A binder for this site must accommodate long, positively charged side chains interspersed with glutamates and exposed aromatic rings, all spread over helices and loops. The target is a type II toxin-antitoxin system RelE/ParE family toxin from Synechococcus lacustris, and the binder is an antibody Fv. Every structure and binding effect described here is computed, not measured.

Target: MIDFAFHPEAQNEFKFSIDIYEEYEKSLGHKFAVEVFRTVERILMYPDAWPFINSSIRRCLLRRFPYGIIYAYNKQKEEIIVLAVMHLHRDPKYWVYRV

Starting antibody: VH: DVQLQESGPSLVKPSQTLSLTCSVTGDISEYDEYSWIRKFPGNRLEYMGYVFGDGHTDYNPSLKSRISITRDTSKNQYYLDLNSVTTEDTATYYCANDDLGYWGQGTLVTVSA VL: DIVLTQSPATLSVTPGNSVSLSCRASQSVSKELHWYQQKSHESPRLLIKYASTLQSGIPSRFSGSGSGTDFTLSINSVETEDFGMYFCQQDFMYPSTFGGGTKLEIK

In silico complex, binder last:
């Protein structure tokens, strides 16, 4: 059973993005949140299926939103940590210190 | 509530570009998602791709070199361009919204010399 | 791509009887499996999302079950309006794919 957690700063990004989408349209923030958790489910089911973006960190793209889930998978401990809920137009290096 | 209607030519020659328009009326949001789906003779359905409200697109890899999905928000129209068509692209083409909950009526496009 | 295999290809039924339609995925799609009905000369109609969530306006005689690779659409007491094609769709892995369909026809 793979354990899963958000890095605190990734959790803050997630909450902030929900609020932004909800400001644009009622219930859009909810749709975003649901899709984030469905993406985490894809990661948990197939943790090795998603491309590396560096030597140890992978990215799984959200469907229908221009975001990616940045995560680290520790296979020996069966642990996944979400390092960022990242808009695809951002510089990907801002989460490097979160490892 | 959203209503969708596809329009465009019903006949296209091989090697040409198939261009279709999805016209949308009703309660329109800039963050709506619009998909194109086609149904081949023999009832096989293929998901072609989508455009999201911010212009982000994603395409079926089998079509990626030939497909473009775009939008004009000032007209509430969504466009499918499929390049270099062959007779195997003959199908009924649908646009759809809201996770395929709302579909247009479909438009049959025949590719023939 | 994830292949969805629907069986049977054709199902003949007398109105009033109940039926089950199968959709099998080549690998797990969790619960991201959706069911559509398409009658002649009509657009597809969404019946069920996420394996079991009945959509608004769809009669309660329709139900869905399953998770992972094996999914079932059930119609309790088929009515004459139910005849047509039924498709399953997964959108768990990209690209989204559809099954080949089951034709439900009058016996």
């Amino acid at each position: 059973m793979i354990d899963f957690a958000f890095h605190p700063e990734a959790q803050n990004e997630f909450k902030f993005s929900i609020d932004i989408y909800e400001e644009y349209e009622k219930s859009l923030g909810h749709k975003f949140a649901v899709e984030v958790f469905r993406t985490v489910e894809r990661i948990l089911m197939y943790p090795d299926a998603w491309p590396f973006i560096n030597s140890s960190i992978r990215r799984c793209l959200l469907r229908r939103f221009p975001y990616g889930i940045i995560y680290a998978y520790n296979k020996q401990k069966e642990e996944i940590i979400v390092l960022a809920v990242m808009h695809l137009h951002r510089d990907p290096k801002y989460w490097v210190y979160r490892v | 509530d959203v209503q969708l209607q596809e329009s465009g030519p019903s006949l296209v020659k091989p090697s040409q570009t198939l261009s279709l328009t999805c016209s949308v009326t009703g309660d329109i949001s800039e963050y709506d998602e619009y998909s194109w789906i086609r149904k081949f003779p023999g009832n096989r359905l293929e998901y072609m791709g989508y455009v999201f409200g911010d212009g982000h697109t994603d395409y079926n890899p089998s079509l990626k070199s030939r497909i473009s999905i775009t939008r004009d928000t000032s007209k509430n129209q969504y466009y499918l361009d499929l390049n270099s068509v062959t007779t195997e692209d003959t199908a009924t083409y649908y646009c759809a919204n809201d996770d395929l909950g709302y579909w247009g009526q479909g438009t049959l496009v025949t590719v023939s010399a | 791509d994830i292949v969805l295999t629907q069986s049977p290809a054709t199902l003949s039924v007398t109105p009033g009887n109940s039926v089950s339609l199968s959709c099998r995925a080549s690998q797990s799609v969790s619960k991201e499996l959706h069911w559509y009905q398409q009658k002649s000369h009509e657009s597809p109609r969404l019946l069920i999302k996420y394996a079991s969530t009945l959509q608004s306006g769809i009669p309660s005689r329709f139900s869905g079950s399953g998770s992972g690779t094996d999914f079932t659409l059930s119609i309790n007491s088929v009515e004459t309006e139910d005849f047509g094609m039924y498709f399953c769709q997964q959108d768990f892995m990209y690209p989204s794919t559809f099954g080949g369909g089951t034709k439900l026809e009058i016996k």

Numbering runs sequentially along each chain, and residues without a heavy-chain or light-chain label belong to the target. At the outset, the heavy chain covers Tyr21 to Leu28 and the loop around Arg64, while the light chain covers Arg38 to Trp50. Each round starts from the parent sequence, the best design so far.

Round 1 puts tryptophan in place of heavy-chain Tyr31, which rests on Tyr21, Tyr24 and Leu28, and aspartate in place of light-chain Glu32, which pairs with Arg38 and Arg42 but lies near Glu41. Predicted affinity is higher, and both swaps are kept. The tryptophan covers Tyr24, Glu25 and Leu28, and its backbone hydrogen-bonds to Lys31, which gains salt bridges to heavy-chain Asp32 and Asp99. The shorter light-chain acid keeps Arg38 and loses Arg42, but probably eases repulsion from Glu41. Either swap could be responsible.

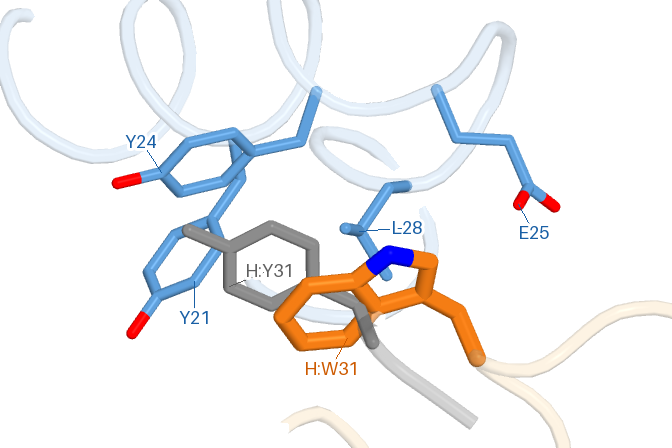
Tryptophan (new, orange) in place of heavy-chain Tyr31 (old, gray), with target Tyr21, Tyr24, Glu25 and Leu28 in blue. The close-ups each come from a single predicted structure, whose polar contacts are dashed; a bond that most other predictions lack is treated as absent in the text.

Round 2 tries glutamate in place of light-chain Gln27, which hydrogen-bonds to Tyr46, and leucine in place of light-chain Asp32, the partner of Arg38. The pair is expected to reduce affinity sharply. No reliable binding geometry emerges, though leucine's inability to offset arginine's charge is a plausible cause.

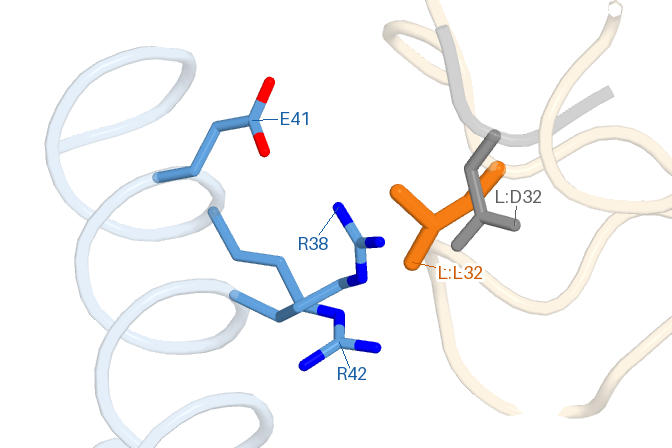
Leucine in place of light-chain Asp32, with Arg38, Glu41 and Arg42.

Round 3 has valine in place of heavy-chain Ser29, which hydrogen-bonds to Glu25, and proline in place of heavy-chain Phe52, which lies against Arg64 and Phe65. This variant is predicted to bind far more weakly. Valine only grazes Glu25, and proline scarcely reaches Arg64. Besides removing an aromatic surface, proline may distort its loop.

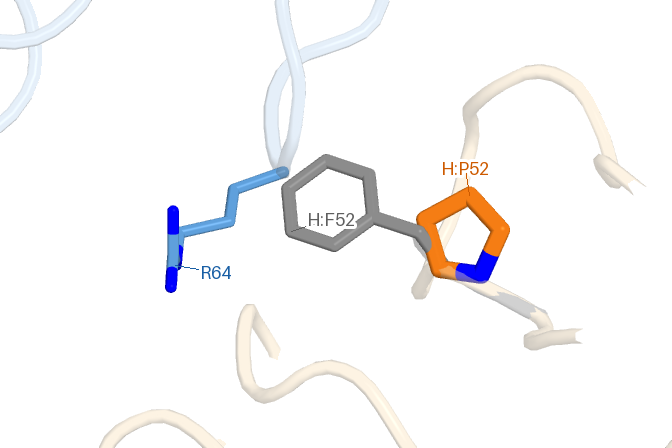
Proline in place of heavy-chain Phe52, with Arg64.

Round 4 introduces valine in place of heavy-chain Glu33, salt-bridged to Arg63 and Arg64, and arginine in place of heavy-chain Asp99, salt-bridged to Lys31 and Arg64. Predicted affinity is much lower, and the antibody cannot be placed with confidence. Trading negative charge for positive beside this basic cluster probably turns attraction into repulsion.

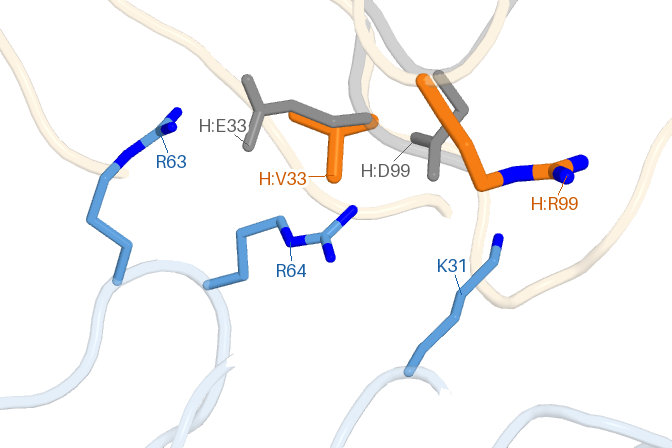
Valine and arginine in place of heavy-chain Glu33 and Asp99, with Lys31, Arg63 and Arg64 in the parent's pose.

Round 5 uses histidine in place of heavy-chain Tyr50, which contacts Arg63 and Arg64 and hydrogen-bonds to the latter's backbone, and valine in place of light-chain Asp32, opposite Arg38. The result is expected to be a much weaker binder. The antibody shifts, with histidine bonding to Arg63 and valine just brushing Arg42. That new bond apparently cannot repay the lost backbone bond and charge pairing.

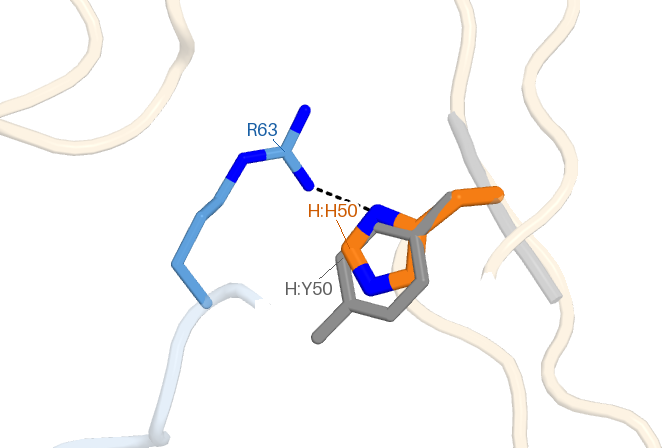
Histidine in place of heavy-chain Tyr50, with Arg63.

Round 6 combines arginine in place of heavy-chain Asp99, which bridges Lys31 and Arg64, with asparagine in place of light-chain Asp32, which pairs with Arg38. These swaps are expected to reduce affinity greatly. There is no dependable complex to inspect, but both remove acids facing basic residues, suggesting an electrostatic penalty.

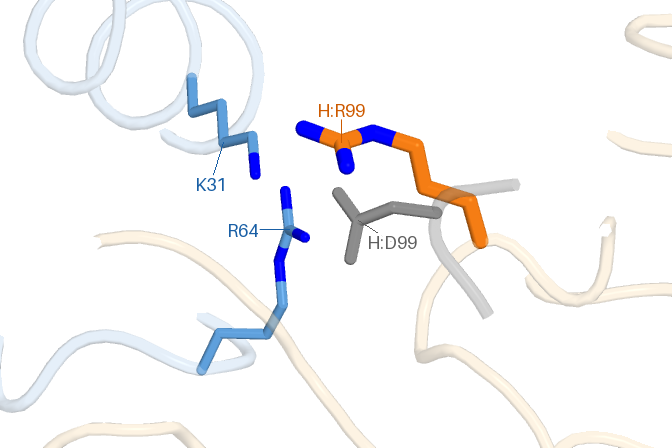
Arginine in place of heavy-chain Asp99, with Lys31 and Arg64 in the parent's pose.

Round 7 puts lysine in place of heavy-chain Glu30, which has no lasting target contact, and tyrosine in place of heavy-chain Trp31, which covers Tyr24, Glu25 and Leu28. Predicted affinity is lower. Tyrosine retains that patch, but Lys31 loses its hydrogen bond and salt bridges. The smaller ring may seat the loop differently, or the added positive charge may repel Lys31.

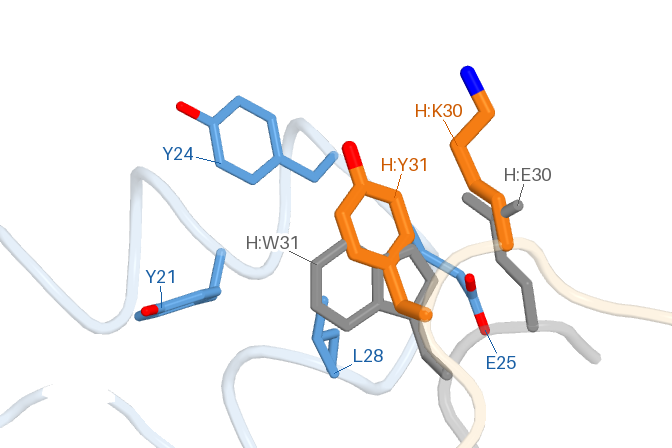
Lysine and tyrosine in place of heavy-chain Glu30 and Trp31, with Tyr21, Tyr24, Glu25 and Leu28.

Round 8 tests lysine in place of light-chain Asp91, paired with Arg63, and glutamine in place of light-chain Phe92, nestled among Glu41, Arg42, Met45 and Tyr46. The antibody is predicted to bind much more weakly. Its placement becomes uncertain, and charge reversal and lost aromatic packing could both contribute.

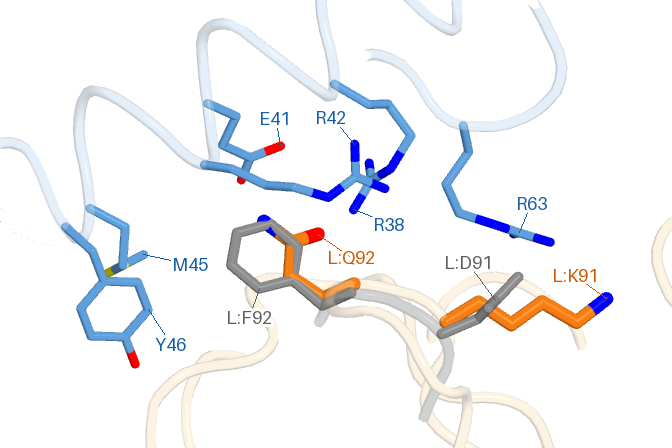
Lysine and glutamine in place of light-chain Asp91 and Phe92, with Arg42, Met45, Tyr46 and Arg63 in the parent's pose.

Round 9 brings glycine in place of heavy-chain Ser29, bonded to Glu25, and tyrosine in place of heavy-chain Phe52, against Arg64 and Phe65. This is expected to be a weaker binder. Tyrosine preserves the packing and adds a hydrogen bond to the Arg64 backbone, but the Glu25 bond disappears, as do the links from heavy-chain Trp31 and Asp32 to Lys31. Glycine may loosen that loop.

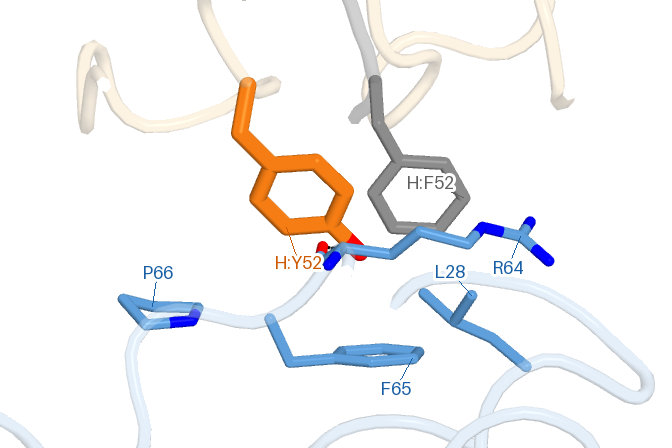
Tyrosine in place of heavy-chain Phe52, with Leu28, Arg64, Phe65 and Pro66.

Round 10 puts isoleucine in place of heavy-chain Glu30 and glutamate in place of heavy-chain Asp54, where neither old residue touches the target consistently. The combination is expected to enhance affinity and joins the parent sequence. Isoleucine finds no steady partner, and glutamate merely skims Tyr24. Heavy-chain Phe52 gains contact with Lys31, while light-chain Asp91 loses its bridge to Arg63. These contacts do not readily explain the gain.

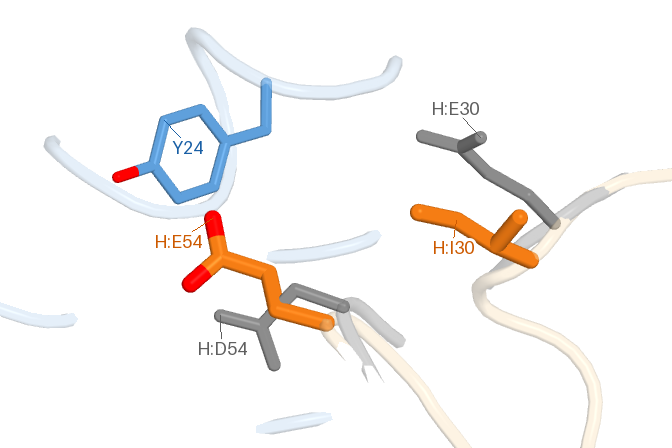
Isoleucine and glutamate in place of heavy-chain Glu30 and Asp54, with Tyr24.

Round 11 tries threonine in place of heavy-chain Asp98, which lacks a stable target contact, and proline in place of light-chain Tyr94, which grazes Arg63. The variant is predicted to bind more tightly, so both swaps carry forward. Proline settles against Trp50, while threonine remains unengaged. Heavy-chain Glu54 now hydrogen-bonds to Tyr24, and light-chain Asp32 bridges to Arg42. Proline's compact, nonpolar ring plausibly suits the indole, though its contribution is not isolated.

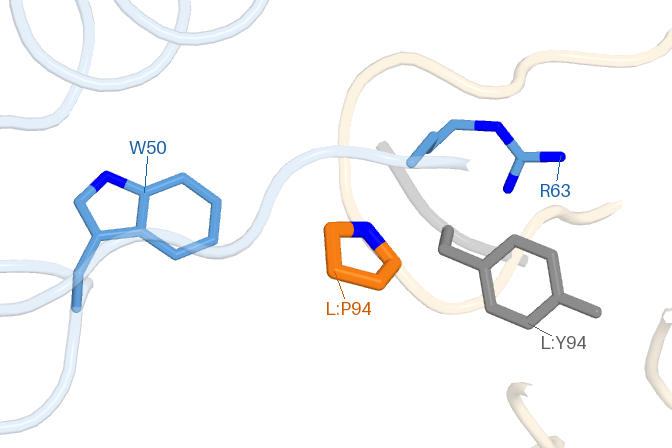
Proline in place of light-chain Tyr94, with Trp50 and Arg63.

Round 12 has glycine in place of heavy-chain Ser29, the partner of Glu25, and lysine in place of heavy-chain Tyr50, which holds Arg64. Predicted affinity is far lower. The antibody moves, glycine loses Glu25, and lysine hydrogen-bonds to the Arg63 backbone. Its positive charge lands close to Arg64, which is probably costly.

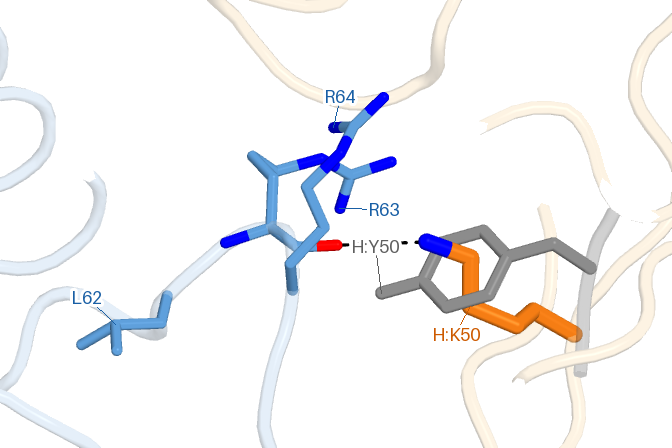
Lysine in place of heavy-chain Tyr50, with Leu62, Arg63 and Arg64.

Round 13 uses tyrosine in place of heavy-chain Trp31, now spanning Tyr21, Tyr24, Glu25 and Leu28, and glutamine in place of heavy-chain Glu33, paired with Arg63 and Arg64. Together they are expected to reduce affinity. Tyrosine covers only Tyr24 and Leu28, and glutamine touches Arg64 without a salt bridge. Both ring size and charge may matter.

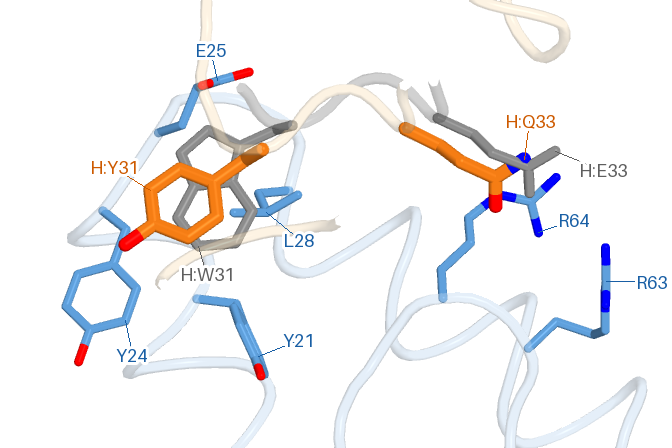
Tyrosine and glutamine in place of heavy-chain Trp31 and Glu33, with Tyr24, Leu28, Arg63 and Arg64.

Round 14 introduces isoleucine in place of heavy-chain Ser29, bonded to Glu25, and asparagine in place of heavy-chain Asp99, bridging Lys31 and Arg64. The design is expected to be a far weaker binder. Isoleucine makes no lasting contact, and asparagine simply rests on Arg64. Because the amide nearly matches aspartate in shape, lost charge is a likely contributor.

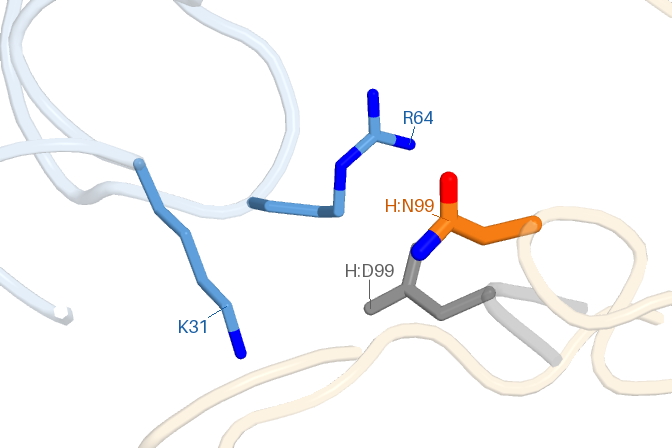
Asparagine in place of heavy-chain Asp99, with Lys31 and Arg64.

Round 15 puts leucine in place of light-chain Ser30, which hydrogen-bonds to Glu41, and serine in place of light-chain Asp91, now only brushing Arg42 and Arg63. It is predicted to bind more weakly. The new serine is equally peripheral, leucine lies against Glu41 and Met45, and heavy-chain Glu33 loses its bridge to Arg64. Covering a carboxylate with hydrocarbon is probably a poor exchange for a hydrogen bond.

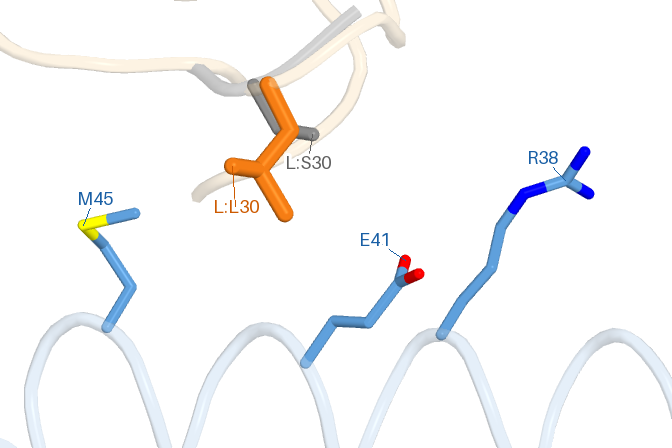
Leucine in place of light-chain Ser30, with Arg38, Glu41 and Met45.

Round 16 tests asparagine in place of heavy-chain Tyr50, which holds Arg64, and tyrosine in place of light-chain Phe92, which contacts Glu41, Arg42, Met45 and Tyr46. Predicted affinity is much lower. The new tyrosine keeps most of that packing, hydrogen-bonding to the Glu41 backbone but no longer to Arg42, whereas asparagine hardly reaches Arg63. Releasing Arg64 seems the likelier cause, though the swaps are not separated.

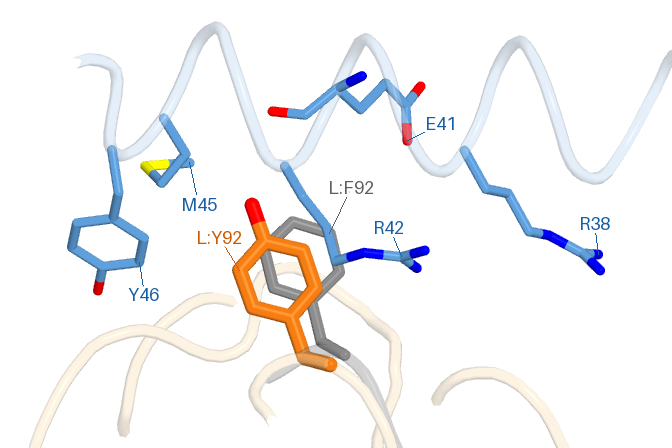
Tyrosine in place of light-chain Phe92, with Glu41, Arg42, Met45 and Tyr46.

Round 17 brings leucine in place of heavy-chain Trp31, on the patch around Tyr24, and asparagine in place of heavy-chain Asp32, paired with Lys31. This is expected to reduce affinity steeply. Neither newcomer holds a steady contact, and heavy-chain Ser29 lets go of Glu25, suggesting that the loop disengages without its ring and charge.

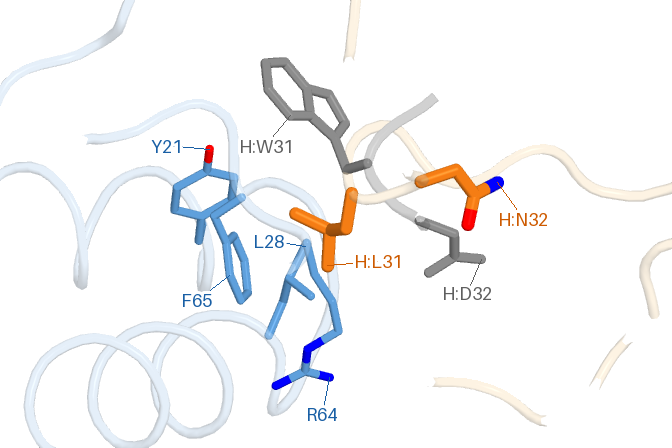
Leucine and asparagine in place of heavy-chain Trp31 and Asp32, with Tyr21, Leu28, Arg64 and Phe65.

Round 18 tries histidine in place of heavy-chain Ser29, bonded to Glu25, and glycine in place of light-chain Asp91, at the fringe of Arg42 and Arg63. Predicted affinity is about unchanged, and the parent sequence stays. Histidine only grazes Glu25, while the glycine backbone hydrogen-bonds to Arg42. Arg38 trades its bridge to light-chain Asp32 for a hydrogen bond and packing with light-chain Tyr50, so gains and losses may cancel.

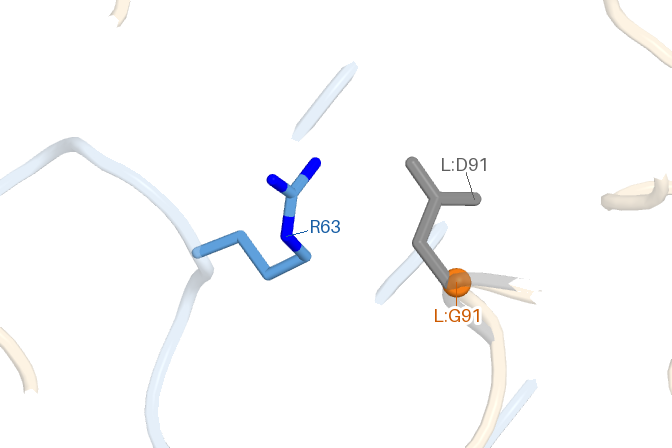
Glycine in place of light-chain Asp91, with Arg63.

The best design overall comes from round 11 and is predicted to bind far more tightly than the start, with a confidently modelled interface. It carries heavy-chain Ile30, Trp31, Glu54 and Thr98, plus light-chain Asp32 and Pro94.

Final antibody: VH: DVQLQESGPSLVKPSQTLSLTCSVTGDISIWDEYSWIRKFPGNRLEYMGYVFGEGHTDYNPSLKSRISITRDTSKNQYYLDLNSVTTEDTATYYCANTDLGYWGQGTLVTVSA VL: DIVLTQSPATLSVTPGNSVSLSCRASQSVSKDLHWYQQKSHESPRLLIKYASTLQSGIPSRFSGSGSGTDFTLSINSVETEDFGMYFCQQDFMPPSTFGGGTKLEIK

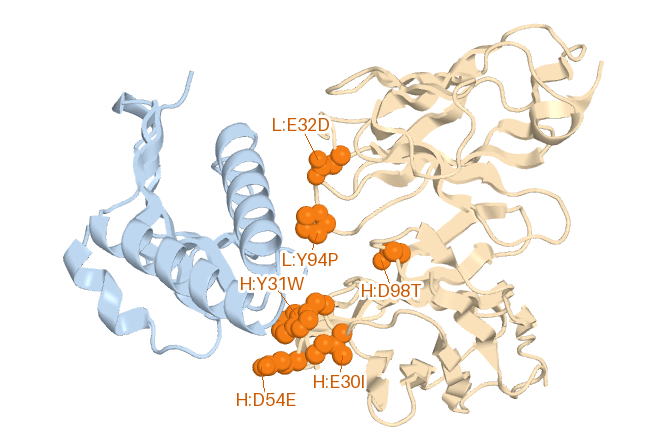
The final complex, with the target pale blue, the antibody pale orange and side chains changed from the start as orange spheres.

The predictions favor acids facing the target's basic residues: heavy-chain Asp32, Glu33 and Asp99 around the target's Lys31, Arg63 and Arg64, and light-chain Asp32 beside Arg38 and Arg42. They also favor broad aromatic side chains, with heavy-chain Trp31 on the Tyr24 patch, heavy-chain Tyr50 and Phe52 along Arg64, and light-chain Phe92 against Met45 and Tyr46. A small hydrogen-bond donor, light-chain Ser30, appears to suit Glu41, and nonpolar light-chain Met93 and Pro94 suit the target's Trp50. Heavy-chain Ser29 and light-chain Asp91 tolerate at least some change.

Since the swaps come in pairs, these individual preferences remain inferences. Taken together, the predictions argue against neutralizing the salt-bridging acids, adding positive charge near Arg64, covering Glu41 with hydrocarbon, or shrinking the aromatic side chains that carry the interface.